Researcher: The target is the cytochrome bc1 complex Rieske iron-sulfur subunit from Actinophytocola.
Target sequence: MESQQVTVTADGEIVTGDAPADTTTPDTTQPAPPETTEEVPAGLASTADIPVGGGTVFADQEVVITQPTEGEFRAFSAVCTHQGCLVGNVQAGTINCDCHGSKFAVADGSVTAGPASSPLPERAVRVTGDQISLTG
Starting binder sequence: GHHHLLRAIIRAIKRAIKRIIYKINVAINKPLYNIAKQITKGMPEEEAEKVYEIENKITEPIGNIVKALIKAIDAIPNQ

A model of the two together, with the target as the first chain:
């Protein structure tokens, strides 16, 4: 018995070939968001939020997450080691504090420009799927 | 239980207050740093460094107050 390639959609439209085929189950749409997806624990961020060669500051968590090379993620305290300002941004390969011009490397948090004299403390990070969370 | 919701609310309030304190710290220090940059234009590096050291001394008490406030907020129990 030859199976037919023509299907009838749920709304009665008849489509052949290049139409959206509704041959899937009547429940092809995933349930509404109220179901927990059993997603990873509430991640701080998606990996898509972290530029390769750069990073993103999360002020509420006092952390900056960097991606020095694709797929490698690091996290550092966002509290500048000079006088306790939060760093403002990550640009041109450095984590930048606007208060006095201190800069820190995205790769390891080391000081690349003073007046800060100590590196940003590193925070432990876990990547599960596309979710980043802090573990320490 | 409602304990988890209450703790989440307290944490959110603490974060909001800390964010304001951090914003104030930056709002004070960033313009002072920009002024120091303007004053030091064209100075020899050694003389410019003295200006920045003076600016640091002016802002250091503010930084100490900010650190103390953040520490005090973090010490507020969630219970």
């Amino acid at each position: 018995m030859e199976s037919q390639q023509v299907t009838v959609t749920a709304d009665g439209e008849i489509v052949t070939g290049d139409a959206p085929a509704d041959t899937t189950t009547p429940d092809t749409t995933q349930p509404a968001p109220p179901e927990t997806t059993e997603e990873v624990p509430a991640g701080l961020a998606s990996t898509a939020d972290i530029p390769v060669g750069g990073g993103t500051v999360f002020a509420d968590q006092e952390v900056v997450i960097t991606q020095p090379t694709e797929g490698e993620f690091r996290a550092f305290s966002a509290v500048c080691t000079h006088q306790g300002c939060l760093v403002g941004n990550v640009q041109a390969g450095t984590i930048n504090c606007d208060c006095h011009g201190s800069k820190f490397a995205v790769a390891d948090g080391s000081v690349t420009a003073g007046p800060a004299s100590s590196p940003l403390p590193e925070r432990a990070v876990r990547v599960t799927g596309d979710q980043i969370s802090l573990t320490g | 239980g409602h304990h988890h919701l209450l703790r989440a609310i307290i944490r959110a309030i603490k974060r909001a207050i800390k964010r304001i304190i951090y914003k104030i710290n930056v709002a004070i220090n960033k313009p002072l740093y920009n002024i120091a940059k303007q004053i030091t234009k064209g100075m020899p590096e050694e003389e410019a460094e003295k200006v920045y050291e003076i600016e640091n001394k002016i802002t250091e008490p503010i930084g100490n107050i900010v650190k103390a406030l953040i520490k005090a907020i973090d010490a507020i129990p969630n219970q």
Nothing here was measured in a lab: the structures are predicted, and each effect is called from how well a structure prediction model rates the interface. The first variant has two edits, binder Tyr22 to Phe and Thr59 to Ser. Tyr22, in the first helix, hydrogen-bonds to target Glu62 and packs against Glu62 and Leu86. Thr59, in the second helix, hydrogen-bonds to target Gln83 and His100. Is the pair's predicted effect on affinity positive, negative, or null?

Modeller: Negative, by a large margin in the predictions. The model gives no reliable placement for the variant, so its new contacts can't be read. Phe keeps the ring but loses the hydroxyl, so it can't hydrogen-bond to Glu62, which may be part of the cost. The edits came together, so neither takes the blame alone.

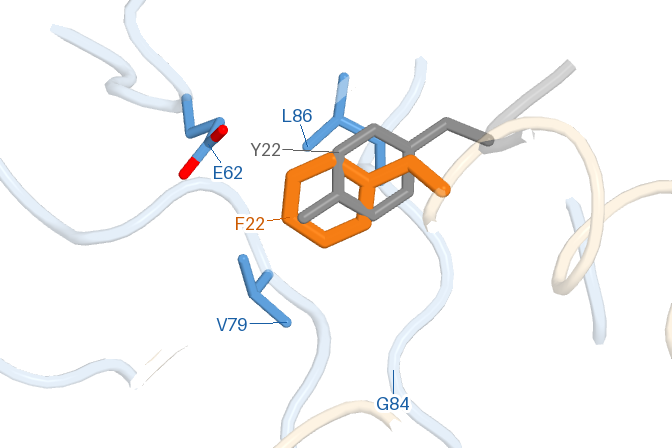
Binder Tyr22 to Phe, old side chain in gray and new one in orange, with target Glu62, Val79, Gly84 and Leu86 in blue. The close-ups each come from a single predicted structure, whose polar contacts are dashed; only those that persist from model to model count as bonds in the text.

Researcher: Next, Lys30 to Arg on the starting design. Lys30 is in the first helix and lies against target Asp98, in a loop. Will the edit let the binder engage the target more strongly?

Modeller: No, less strongly, by prediction. The pose is again too uncertain to show what Arg touches. Both side chains are positive and could suit Asp98, so charge doesn't explain the drop; Arg's larger, bulkier end group may fit less well here.

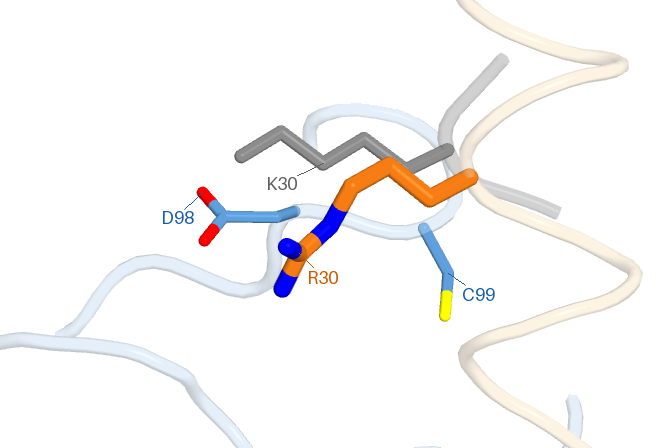
Binder Lys30 to Arg, near target Asp98 and Cys99.

Researcher: Now Gly63 to Tyr, in the second helix. Gly63 has only a marginal contact with target Gln83. Is the edit harmful or helpful?

Modeller: Harmful, apparently, and the predicted loss is large. No trustworthy pose comes back. Glycine has no side chain and tyrosine has a big one, so the likely problem is bulk where the helix runs close to the target.

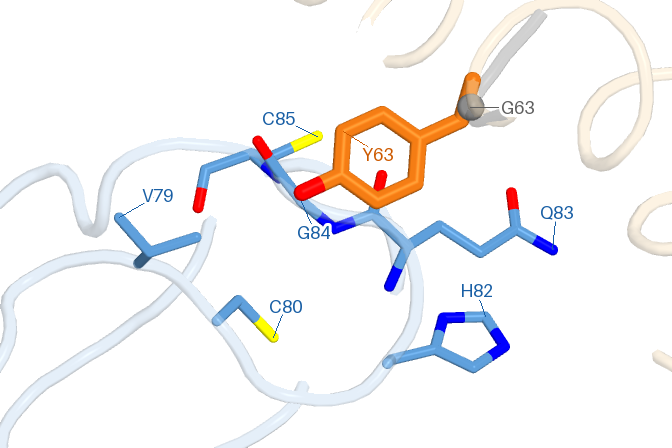
Binder Gly63 to Tyr, laid onto the earlier design's pose, near target Val79, Cys80, His82, Gln83, Gly84 and Cys85.

Researcher: The next variant pairs Ala8 to Arg with Val26 to Met, both in the first helix. Ala8 has no steady contact with the target. Val26 packs against target Cys85 and Cys99. Is this pair an upgrade over the best design so far for binding?

Modeller: Yes, it's a predicted upgrade, and both edits are carried forward. Met26 keeps both cysteines and adds Leu86, as a longer nonpolar side chain plausibly could. Arg8 still touches nothing steadily. Met26 has the visible contacts, but the edits weren't separated, so the credit stays shared.

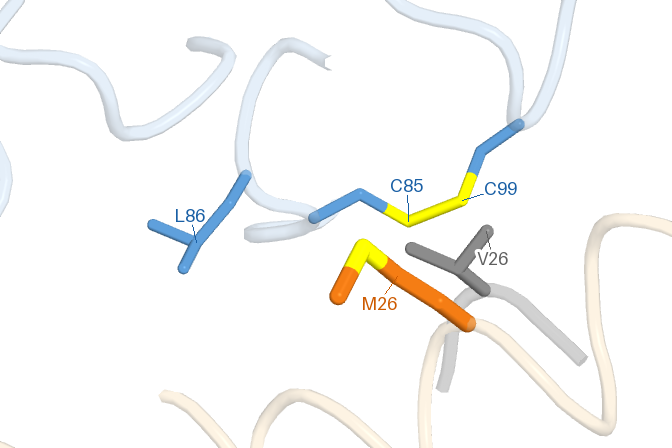
Binder Val26 to Met, near target Cys85, Leu86 and Cys99.

Researcher: On that new best, Tyr22 to Met alone. Tyr22 still hydrogen-bonds to target Glu62 and packs on Glu62 and Leu86. Is the expected effect on affinity positive, negative, or null?

Modeller: Negative, and strongly so in the predictions. The variant has no dependable pose. Met is nonpolar and could still cover Leu86, but it offers neither a hydroxyl for Glu62 nor an aromatic ring, which probably accounts for the loss.

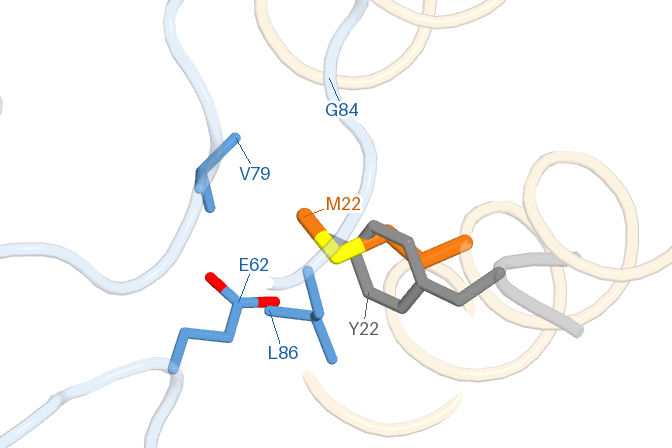
Binder Tyr22 to Met, near target Glu62, Val79, Gly84 and Leu86.

Researcher: Next come Asn25 to Ala and Val66 to Ser. Asn25, in the first helix, hydrogen-bonds to the backbone of target Gln83. Val66, in the second, only grazes target Gly84. Will this pair let the binder engage the target more strongly?

Modeller: No, less strongly, the model predicts. Neither new residue keeps a steady contact, and neighbouring Asn29 loses its hydrogen bond to target His100. Alanine can't replace the amide's hydrogen bond, a likely part of the cost, though the Val66 edit may contribute.

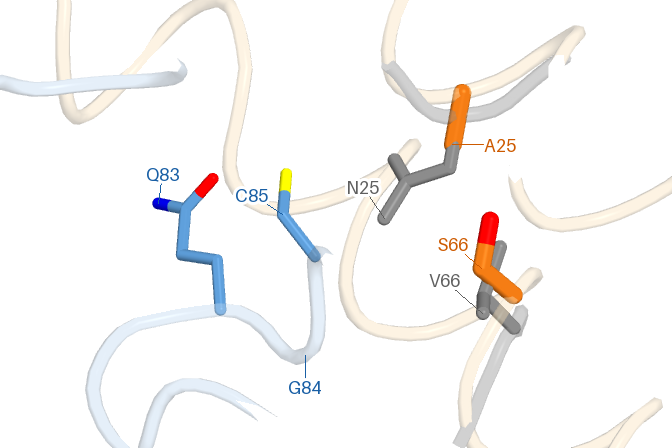
Binder Asn25 to Ala and Val66 to Ser, near target Gln83, Gly84 and Cys85.

Researcher: Now Lys18 to Arg with Tyr22 to Ala. Lys18 forms a salt bridge with target Glu62, the same residue Tyr22 hydrogen-bonds to; Tyr22 also packs on Glu62 and Leu86. Harmful or helpful?

Modeller: Harmful, apparently, with a large predicted drop. The contacts can't be read from so uncertain a pose. Arg keeps the positive charge, whereas Ala gives up both ring and hydroxyl, so the Tyr22 edit is the likelier culprit, but the variant doesn't isolate it.

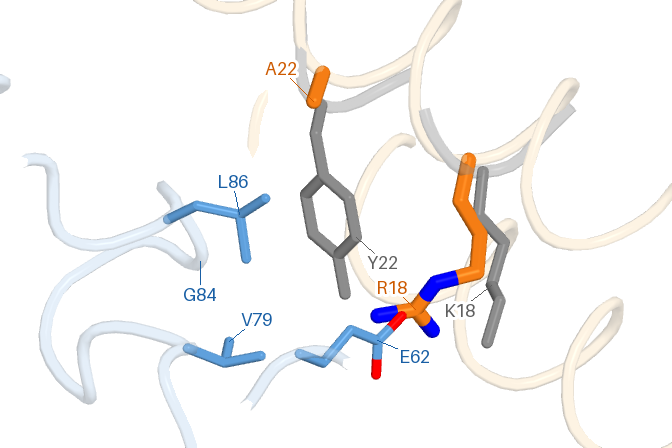
Binder Tyr22 to Ala and Lys18 to Arg, laid onto the earlier design's pose, near target Glu62, Val79, Gly84 and Leu86.

Researcher: Next, Asn25 to His with Gly63 to Ala. Asn25 hydrogen-bonds to the backbone of target Gln83, and Gly63 sits at the edge of contact with that same residue. Is the pair an upgrade over the best design so far?

Modeller: No, it's a sideways move in the predictions, so the best design stays as it is. His25 packs on target Cys85 but loses the hydrogen bond, while Ala63 now packs on Gln83. Met26 gains Asp98 but gives up Cys85 and Leu86, and Asn29 gives up Cys85. Gains and losses may offset each other.

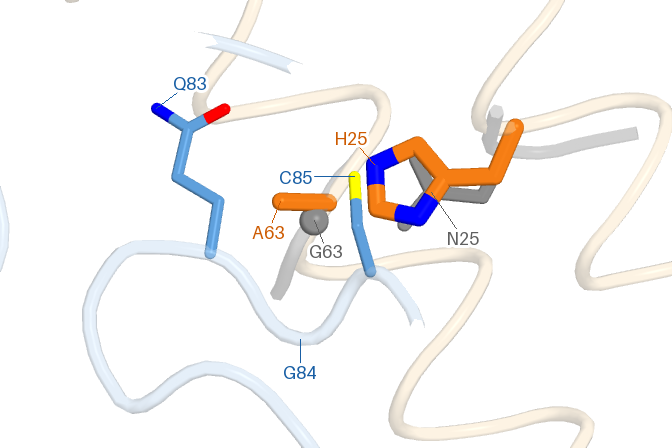
Binder Asn25 to His and Gly63 to Ala, near target Gln83, Gly84 and Cys85.

Researcher: Then Tyr33 to Asn, in the first helix. Tyr33 packs on target Cys99, His100 and Gly101, and hydrogen-bonds to the backbone of His100. Is the predicted effect on affinity positive, negative, or null?

Modeller: Positive, so Asn33 is carried forward. Asn33 itself packs only on His100. Elsewhere, Asn25 gains a hydrogen bond to the backbone of target Gly84 and Thr59 packs on Gln83, while Lys67 loses its packing there. The contacts don't fully explain the gain; a smaller side chain may let the rest of the interface settle better.

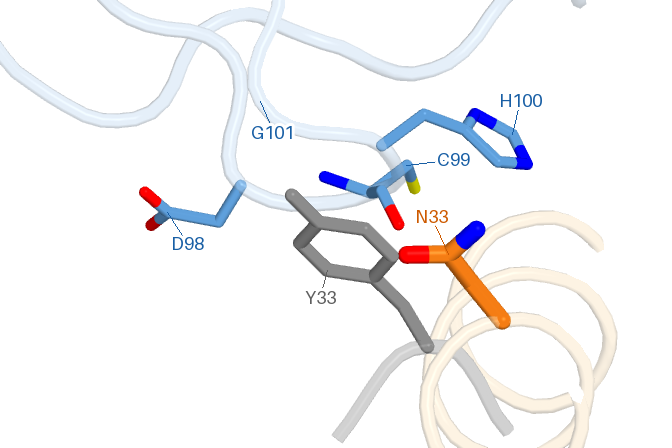
Binder Tyr33 to Asn, near target Asp98, Cys99, His100 and Gly101.

Researcher: With Asn33 in place, Tyr22 to Met again. Tyr22 now packs on target Val79 as well as Glu62 and Leu86, and keeps its hydrogen bond to Glu62. Will the edit let the binder engage the target more strongly?

Modeller: No, far less strongly, by prediction. Once more there is no reliable pose. The same edit fails on two backgrounds, which supports the inference that a nonpolar, non-aromatic chain can't stand in for tyrosine here.

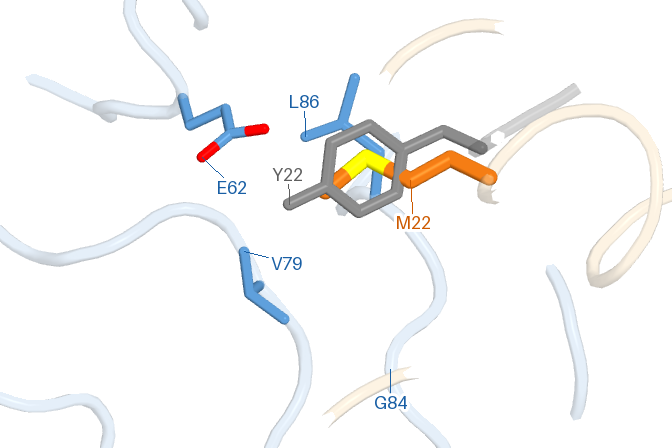
Binder Tyr22 to Met on the design carrying Asn33, near target Glu62, Val79, Gly84 and Leu86.

Researcher: Next, Arg15 to Leu and Asn29 to Leu, both in the first helix. Arg15 lightly touches target Asp60 and Gln61. Asn29 packs on target Cys85, Cys99 and His100, and hydrogen-bonds to His100. Harmful or helpful?

Modeller: Harmful, apparently, and the predicted loss is large. Leu29 packs on the same three residues but can't hydrogen-bond to His100. Leu15 packs on Asp60 without offering it a positive charge. Lys18 also stops packing on Glu62, and Thr59 on Gln83. Lost polarity is the probable theme, but the two edits can't be told apart.

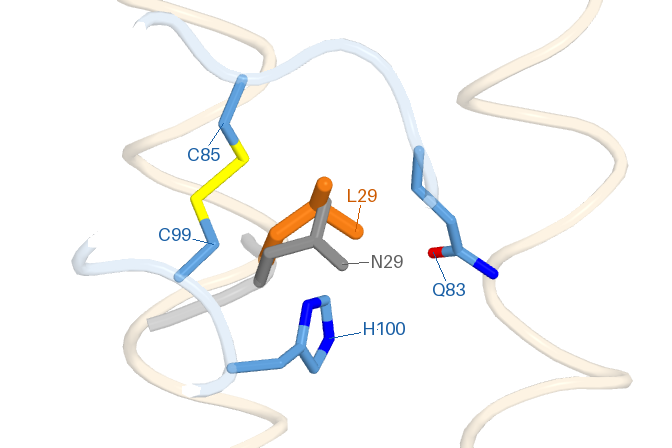
Binder Asn29 to Leu, near target Gln83, Cys85, Cys99 and His100.

Researcher: Now Glu55 to Gln, in the second helix, where Glu55 barely reaches target His100. Is it an upgrade over the best design so far?

Modeller: No, it's a predicted downgrade. Gln55 makes the same faint contact. Arg15 gains packing on Asp60 and Asn33 a hydrogen bond to the backbone of Cys99, while Thr59 loses its packing on Gln83. That mix doesn't explain the result; losing a negative charge near His100 may matter.

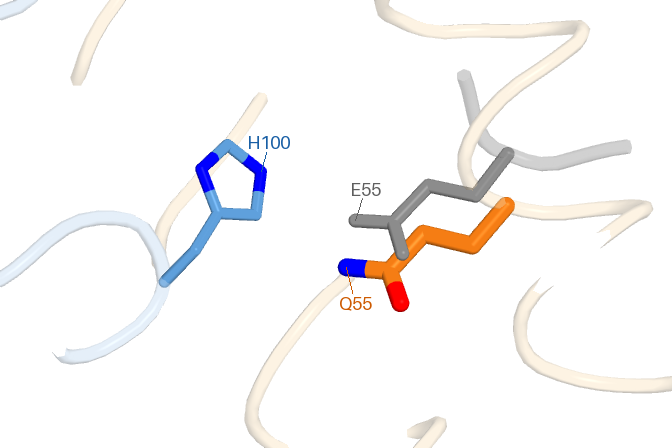
Binder Glu55 to Gln, near target His100.

Researcher: Back to Lys30 to Arg, on the current best. Lys30 now packs on target Asp98 and Cys99. Is the expected effect positive, negative, or null?

Modeller: Null, as far as the model can tell, so Lys30 stays. Arg30 forms a salt bridge with Asp98 and still packs on Cys99, but Thr59 loses both its hydrogen bond to and its packing on Gln83. The new salt bridge may simply be paying for those losses.

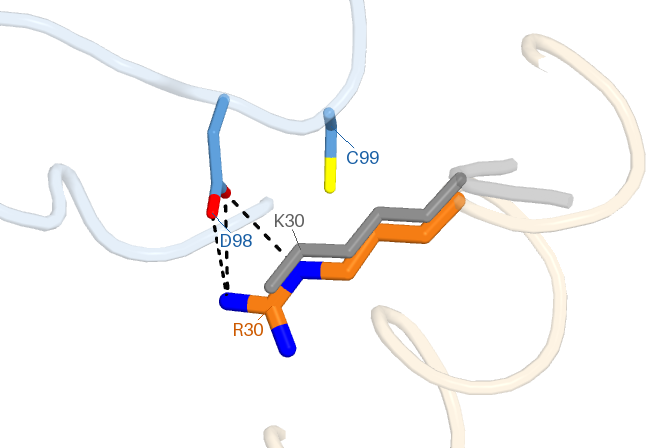
Binder Lys30 to Arg on the design carrying Asn33, near target Asp98 and Cys99.

Researcher: Next, Glu60 to Lys, in the second helix. Glu60 has only a slight contact with target Gln83. Will the edit let the binder engage the target more strongly?

Modeller: No, much less strongly, the predictions say. Lys60 touches Gln83 just as slightly, but Thr59 loses its hydrogen bond to Gln83. Reversing the charge may disturb this stretch of the helix, though the contacts show too little to account for so large a drop.

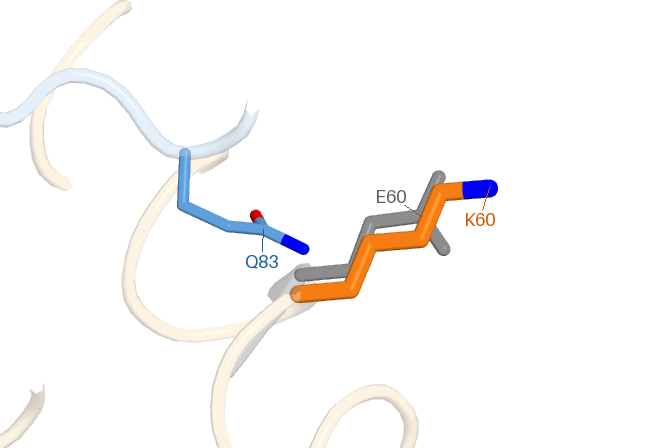
Binder Glu60 to Lys, near target Gln83.

Researcher: Now Gly63 to Ala by itself. Gly63 still barely meets target Gln83. Harmful or helpful?

Modeller: Helpful, apparently: the model predicts better binding, and Ala63 is carried forward. It packs on Gln83, where glycine had no side chain to offer. One methyl group is probably enough to fill the space without crowding it.

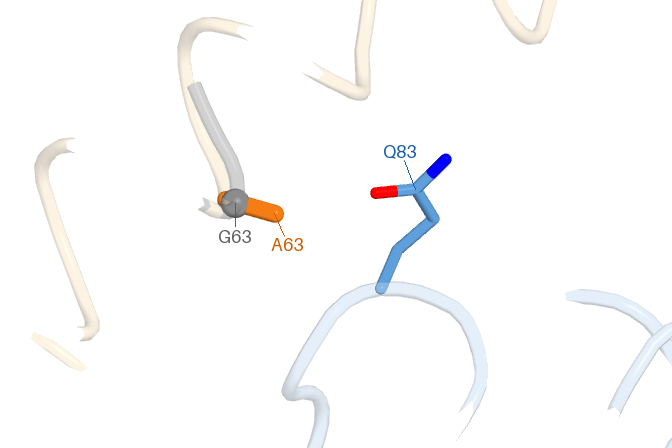
Binder Gly63 to Ala, near target Gln83.

Researcher: And on that design, Glu60 to Tyr. Glu60 still just brushes target Gln83. Is it an upgrade?

Modeller: No, it's a steep downgrade by prediction, and no dependable pose comes with it. Tyrosine is bulkier and lacks the negative charge; either change could be to blame.

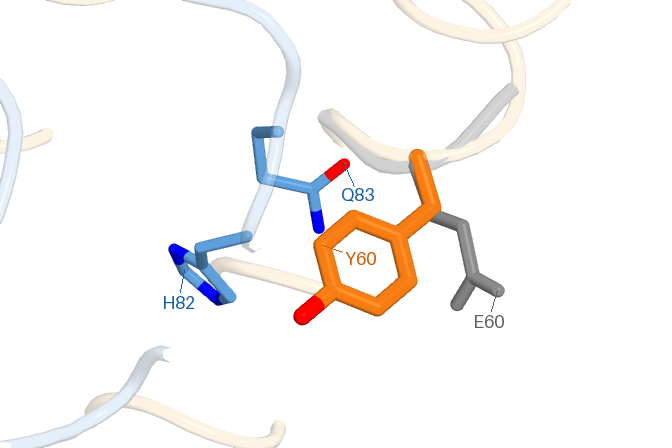
Binder Glu60 to Tyr, laid onto the earlier design's pose, near target His82 and Gln83.

Researcher: Which design ends up best?

Modeller: The one carrying Arg8, Met26, Asn33 and Ala63, which is predicted to be far better than the start.
Final binder sequence: GHHHLLRRIIRAIKRAIKRIIYKINMAINKPLNNIAKQITKGMPEEEAEKVYEIENKITEPIANIVKALIKAIDAIPNQ

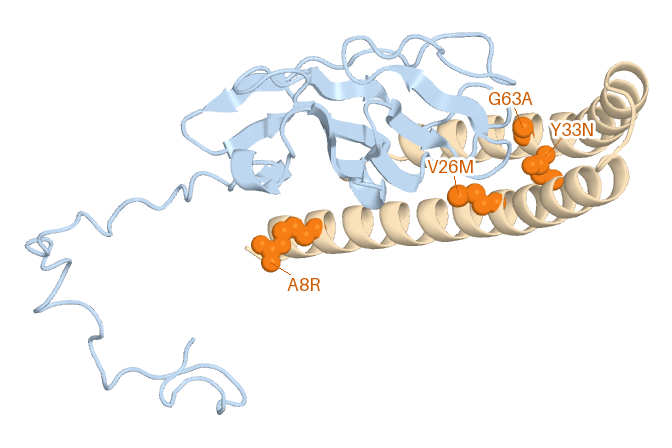
The whole final complex, target in pale blue and binder in pale orange, with the side chains that differ from the start as orange spheres.

Researcher: So what does this target want from a binder?

Modeller: The predictions favor a first helix that mixes polar and nonpolar side chains. Position 22 wants tyrosine, which both hydrogen-bonds to target Glu62 and packs on Val79 and Leu86; every replacement tried there came with a large predicted loss, and Met did so alone. Position 26 suits a long nonpolar chain such as Met against Cys85, Leu86 and Cys99, though its gain arrived together with Arg8. Asparagine looks well placed at 25, for the backbone of Gln83, and at 29, for His100, with the caution that both were only edited in pairs. At 33, the smaller Asn is preferred to Tyr.

Positive charge fits the target's acidic residues: Lys18 faces Glu62, Arg19 faces Asp60, and Lys30 lies by Asp98, where Arg is no better.

On the second helix, position 63 wants something small: Ala is favored over Gly, and Tyr is strongly disfavored. Glu60 is best left alone, since both Lys and Tyr are predicted to cost a lot, and Glu55 also looks worth keeping. Thr59 contacts Gln83, but its own role was never isolated.

What to avoid, then, is bulk at 63, a nonpolar swap at 22, and probably the loss of hydrogen-bonding side chains at 25 and 29. One loose end is binder Asp74, which sits near target Glu62 with the same negative charge and was never edited.